Designing a nanobody against a BrnT family toxin

The site on this BrnT family toxin from Sphaerochaeta mixes aromatic and aliphatic side chains with charged ones. The chemical problem is to cover the nonpolar surface without leaving buried polar groups short of partners.

Target sequence: MYTWDPEKSKKNKKKHGFSFEDIADVFDDPNLLDWADWEHSTLEETRYQCIGRHGIYLVIMIAYTDRNGVIRIISAREASPREKKAYYEYEEKRR

Starting nanobody: QVQLQESGGGLVQAGGSLRLSCAASGSIFYPHEMGWYRQAPGKQRELVAVINFLEPYYADSVKGRFTISRDNAKNTVYLQMDSLRPEDTAVYYCNAYRRFRNAADYWGQGTQVTVSS

Structures and binding outcomes here are all computed, not measured. Numbering is sequential along each chain, not an antibody scheme. Each step makes substitutions in the reference, the best binder so far, initially the starting nanobody.

1. What does V50I do in CDR2? Prediction: the calculation has no real preference. Isoleucine packs against target Trp38 as valine does, so the extra carbon appears to add little, although binder His32 gains contacts with target Leu33 and Asp34. The reference stays.

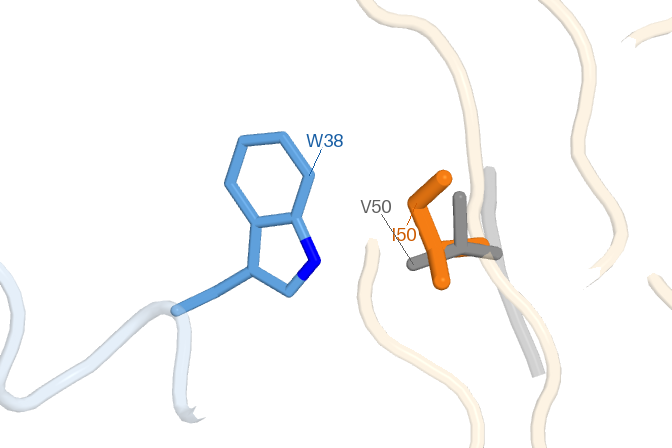
V50I beside target Trp38, with the old side chain gray, the new one orange and target residues blue. In every panel, a dashed line is a polar contact in that particular model; some don't hold up in repeat predictions, and the text doesn't count them.

2. How does P31N+N52Y fare? Prediction: it performs about equally in silico. Binder position 31 trades target Tyr90 for a hydrogen bond to Arg94, and the larger Tyr52 reaches target Asp34 and Tyr90 as well as Trp35. Binder Leu54 and Phe100 lose backbone hydrogen bonds, perhaps cancelling these gains. Neither substitution is kept.

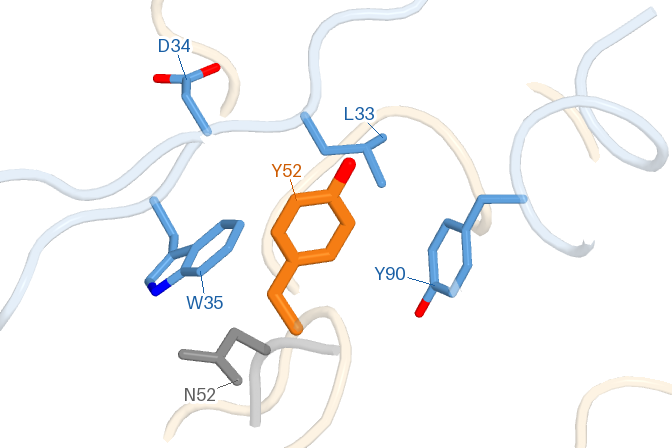
N52Y with target Leu33, Asp34, Trp35 and Tyr90.

3. What follows from N52L+F100W? Prediction: the modelled effect is neutral. Binder Leu52 adds target Trp38 to its Trp35 contact. Trp100 keeps the phenylalanine's hold on target Leu32, Asp34 and Ile71 but loses Phe27. A larger aromatic seems tolerated, and the reference stands.

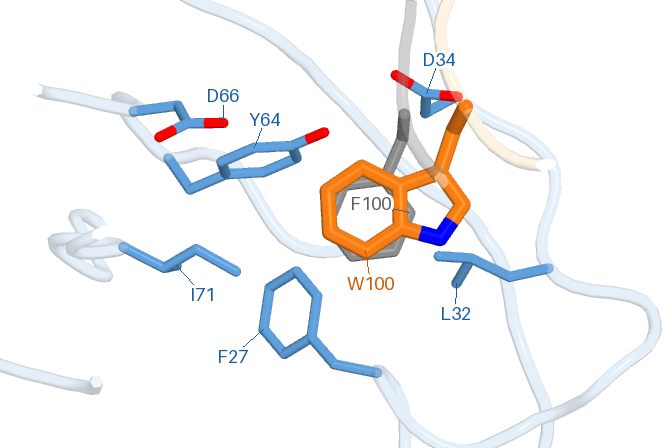
F100W among target Phe27, Leu32, Asp34 and Ile71.

4. What does R101V do in CDR3? Prediction: binding is expected to stay about the same. Arginine's hydrogen bond to the backbone of target Asp29 gives way to valine packing on target Pro30, apparently an even trade. Arginine stays.

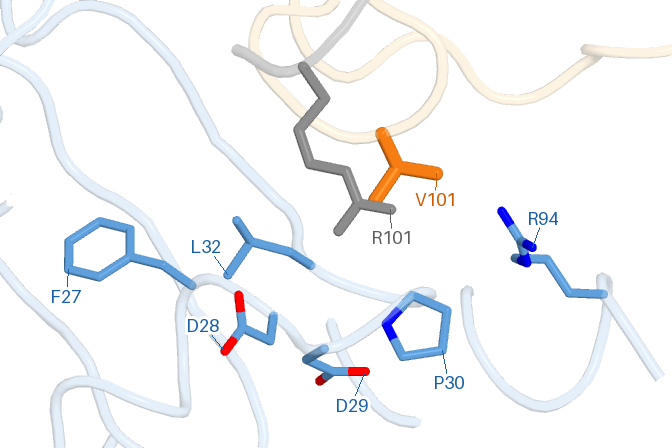
R101V near target Asp29 and Pro30.

5. What about R99L+R101I? Prediction: the pair is disfavored by the calculation and dropped. The binder's arginines hydrogen-bond to target Tyr48 and the Asp29 backbone, which aliphatic side chains cannot do. The variant has no reliable placement, so the cause remains uncertain.

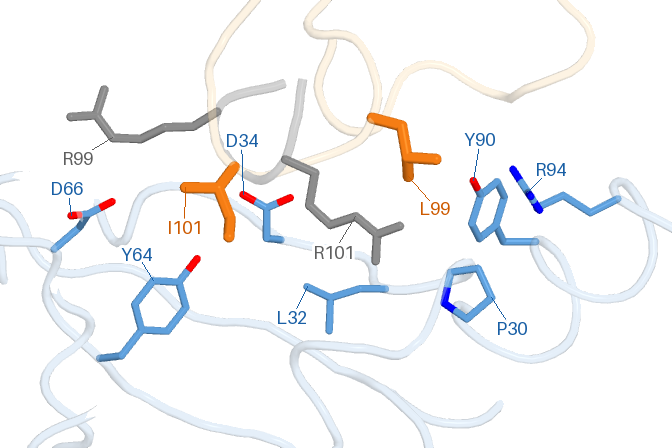
R99L+R101I laid onto the earlier design's pose, near target Pro30, Leu32, Asp34 and Asp66.

6. How does E33L fare in CDR1? Prediction: it is less likely to bind, by the model, and is discarded. Binder Glu33 both packs against and hydrogen-bonds to target Trp38. With leucine, no convincing complex emerges, suggesting that this position needs a polar group.

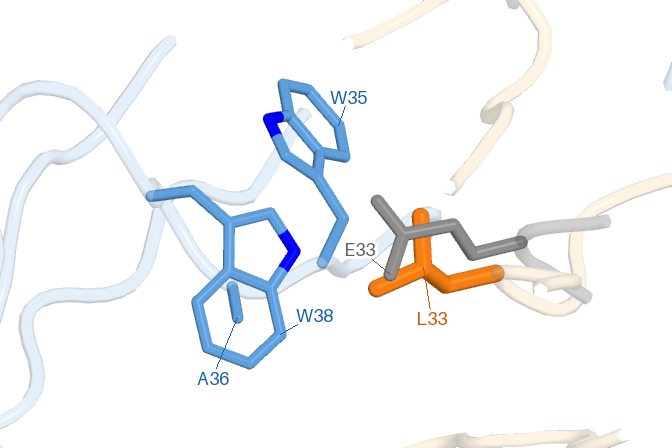
E33L beside target Trp35, Ala36 and Trp38.

7. What does Y30R+E33Q bring? Prediction: it outperforms in silico and becomes the reference. Binder Arg30 keeps tyrosine's packing on target Tyr90 and Lys93 and adds a hydrogen bond to the Tyr90 backbone. Gln33 leaves target Trp38 to pack on Trp35 and bond to the Ala36 backbone; unlike glutamate, its amide can donate a hydrogen bond. Binder Arg99 loses target Tyr48. Either substitution could explain the gain.

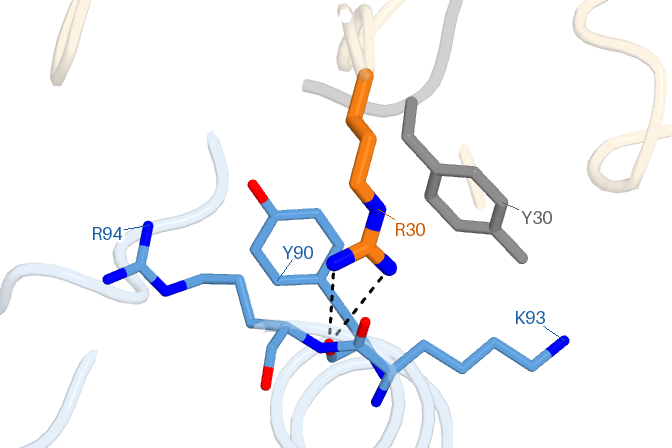
Y30R near target Tyr90, Lys93 and Arg94, with the old binder laid onto the new pose.

8. What is the effect of R99P? Prediction: it is predicted to bind better and is carried forward. Binder Arg99 now makes a salt bridge to target Asp66 and a backbone hydrogen bond to Asp34. Proline gives up both and packs against target Asp34, Trp35 and Tyr48. Its compact ring plausibly fits this aromatic surface while restraining CDR3.

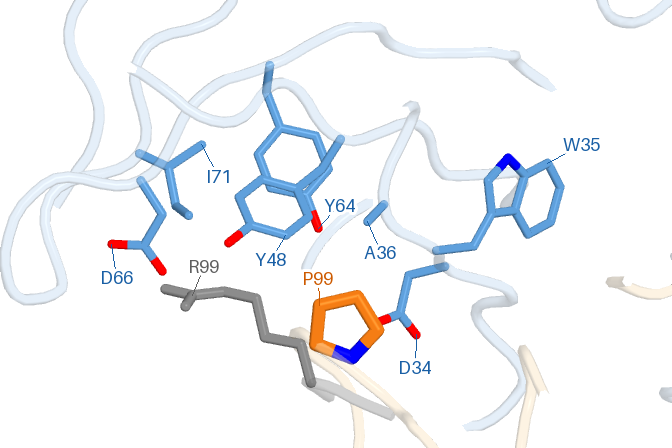
R99P with target Asp34, Trp35, Tyr48 and Asp66.

9. How does L54W+F100I compare? Prediction: it is strongly disfavored by the calculation and set aside. Binder Trp54 keeps leucine's packing partners but loses the backbone hydrogen bond to target Arg82, and binder Glu55 loses its salt bridge there. Ile100 abandons target Phe27, Leu32, Asp34 and Ile71, touching only Asp66. Vacating that largely nonpolar patch is probably costly, though both substitutions may contribute.

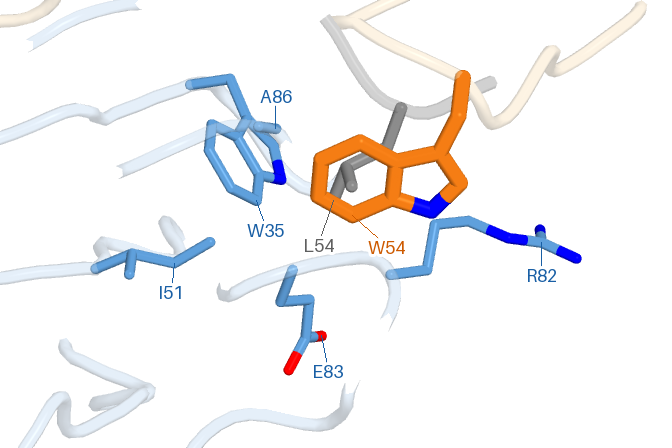
L54W among target Trp35, Arg82, Glu83 and Ala86.

10. What happens with F53S+R98I? Prediction: the computed effect is negative, so the reference holds. Binder Phe53 packs on target Leu33 and Tyr90, whereas little serine only grazes the surface. Binder position 98 loses its faint contact with target Asp34 and Tyr90. Reduced coverage is a plausible cause.

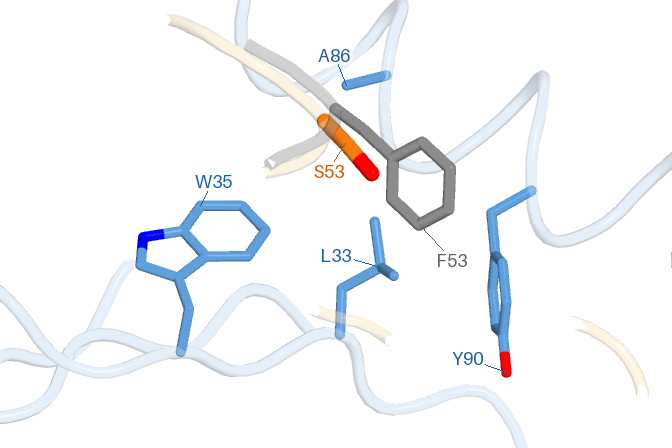
F53S near target Leu33, Trp35, Ala86 and Tyr90.

11. What does R30S+P99R do? Prediction: it underperforms in silico and is not kept. Binder Ser30 appears too short to reach target Tyr90 and Lys93. Arg99 recovers the salt bridge to target Asp66 but gives up proline's packing on Trp35 and Tyr48, a trade consistent with step 8.

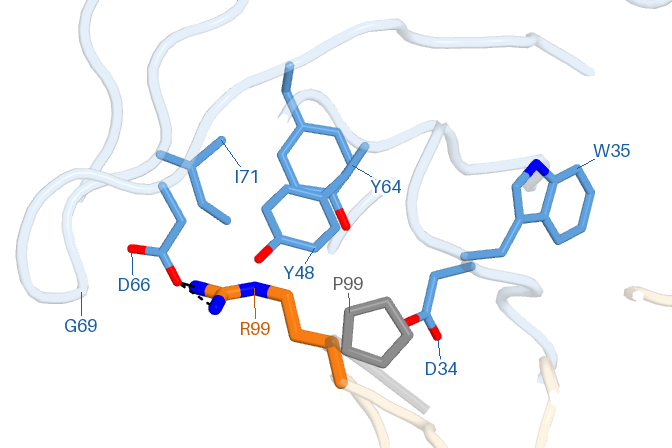
P99R with target Asp34, Trp35, Tyr48, Tyr64 and Asp66.

12. How does Y97L+P99V fare? Prediction: the model finds it far less likely to bind, and the reference remains. Binder Tyr97 and Pro99 both rest on target Tyr48. Replacing both rings may cost packing and loop shape, but the variant's position is too uncertain to tell.

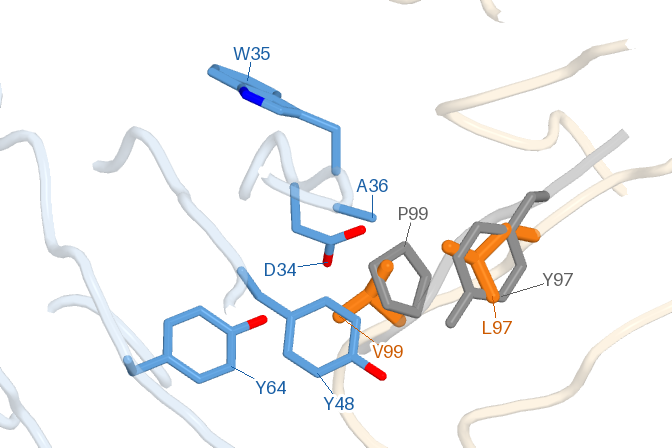
Y97L+P99V near target Trp35, Ala36 and Tyr48.

13. What results from Q33R+L54I? Prediction: it is expected to bind much worse and is dropped. No dependable binding geometry emerges. Arginine may be too long for binder Gln33's place by target Trp35 and Ala36, while isoleucine alters the branching against target Trp35, Arg82 and Glu83. This step cannot separate the two.

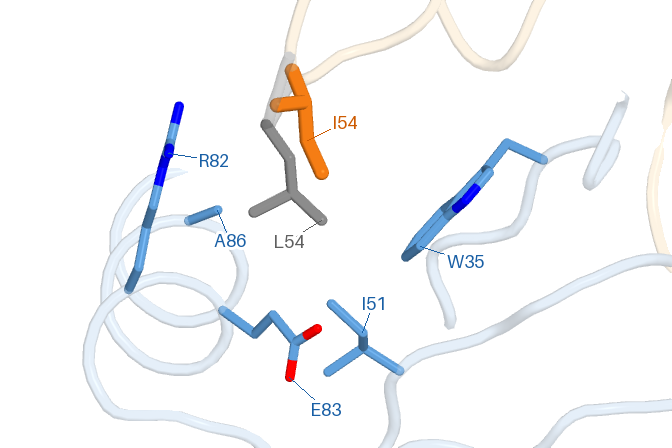
L54I near target Trp35, Arg82, Glu83 and Ala86.

14. What about P31G+A103P? Prediction: the pair is favored by the calculation and becomes the reference. Neither binder proline 31 nor alanine 103 has a steady contact beforehand; afterwards Gly31 merely brushes target Tyr90, and Pro103 still makes none. Binder Tyr97 gains target Ala36 while binder Phe53 loses Tyr90. These contacts do not explain the gain; altered loop flexibility might.

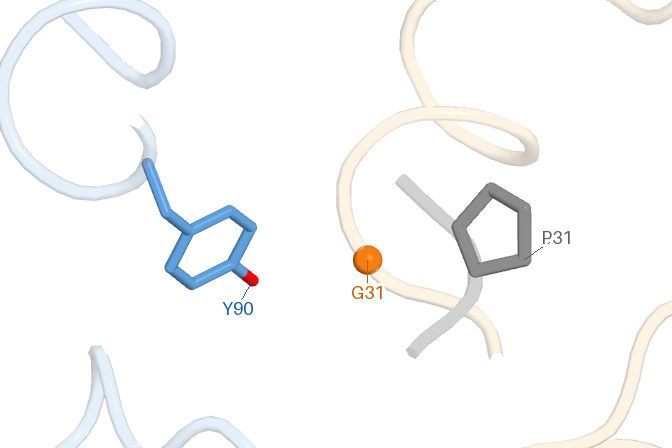
P31G near target Tyr90, with the old binder laid onto the new pose.

15. How does G31D+L54I compare? Prediction: the modelled effect is positive, and both are kept. Binder Asp31 packs on target Tyr90 and hydrogen-bonds to it, as a carboxylate can with a phenol. Ile54 retains leucine's contacts and adds packing on target Arg82, although binder Glu55 loses its salt bridge. Neither earns sole credit, but isoleucine's acceptance casts suspicion on Q33R in step 13.

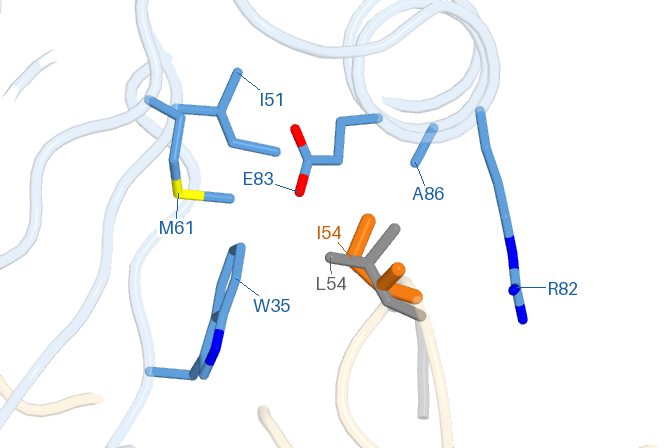
L54I with target Trp35, Ile51, Arg82 and Glu83.

16. What does R30W+P99L do? Prediction: it greatly underperforms in silico and is discarded. Binder Trp30 still packs on target Tyr90 and Lys93 and avoids arginine's like-charge approach to Arg94. However, Leu99 loses target Trp35 while reaching Tyr64, and binder Asp31 swaps its hydrogen bond to target Tyr90 for an Arg94 salt bridge. Nonpolar bulk alone seems not to replace proline, though tryptophan may share the blame.

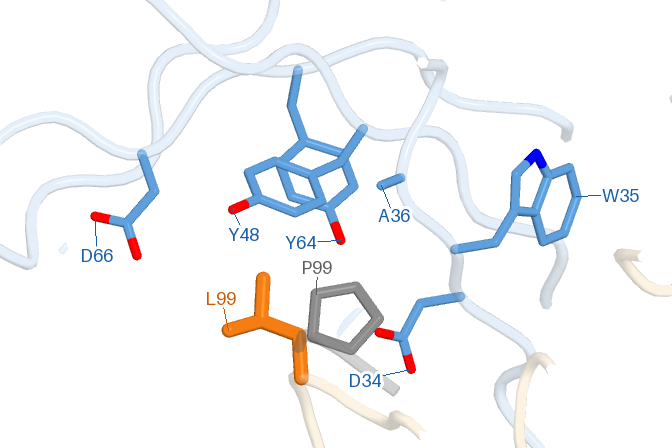
P99L among target Asp34, Trp35, Tyr48 and Tyr64.

17. What follows from Q33H+R101Y? Prediction: it is much less likely to bind, by the model, and is not adopted. Binder His33 bonds to the backbone of target Asp34 instead of Ala36. Tyr101 keeps the bond to target Asp29 and packs on Pro30 and Leu32, but loses arginine's bonds to Phe27 and Asp34. Binder Arg30 and Asp31 also loosen their hold on target Tyr90. The disrupted hydrogen bonding may outweigh the new packing.

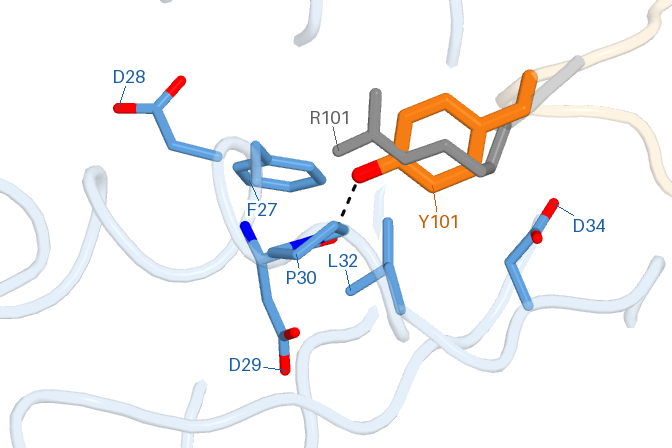
R101Y near target Phe27, Asp29, Pro30, Leu32 and Asp34.

The best design is that of step 15, carrying Y30R+P31D+E33Q+L54I+R99P+A103P. It is predicted to bind far better than the starting nanobody, with a confidently modelled interface.

Final nanobody: QVQLQESGGGLVQAGGSLRLSCAASGSIFRDHQMGWYRQAPGKQRELVAVINFIEPYYADSVKGRFTISRDNAKNTVYLQMDSLRPEDTAVYYCNAYRPFRNPADYWGQGTQVTVSS

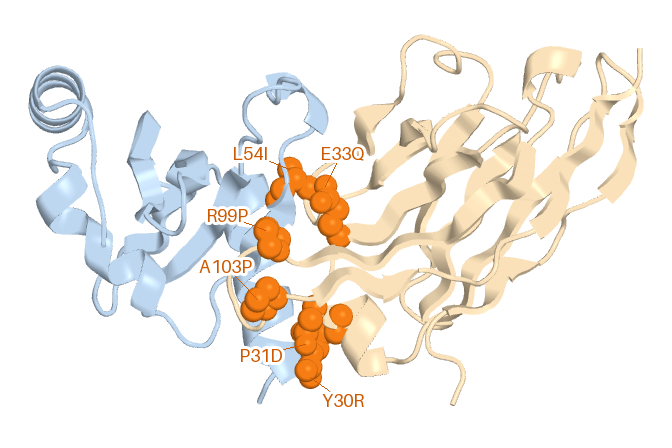
The final complex, with the target pale blue, the binder pale orange and side chains that differ from the start as orange spheres.

The predictions favor a binder that covers the target's strand from Leu33 to Ala36 and pairs with its backbone. In CDR3, that means proline at 99 against target Trp35 and Tyr48, the best-isolated gain, and an aromatic at 100 against Leu32 and Ile71. Binder Tyr97 adds packing, while Arg98 and Arg101 supply polar contacts, though valine at 101 is tolerated in the starting design.

In CDR1, the model favors glutamine at 33 bonding to target Ala36, with arginine at 30 and aspartate at 31 against target Tyr90. In CDR2, it favors phenylalanine at 53 on target Leu33 and leucine or isoleucine at 54 between target Trp35 and the Arg82 helix. Binder Leu47, Val50 and Tyr57 cover target Trp38.

The predictions argue against leucine at 33 and arginine at 99. Less certainly, because the evidence comes from paired substitutions, they also discourage arginine or histidine at 33, serine at 30 or 53, tryptophan at 30 or 54, leucine or valine at 99, and removing the aromatic at 100.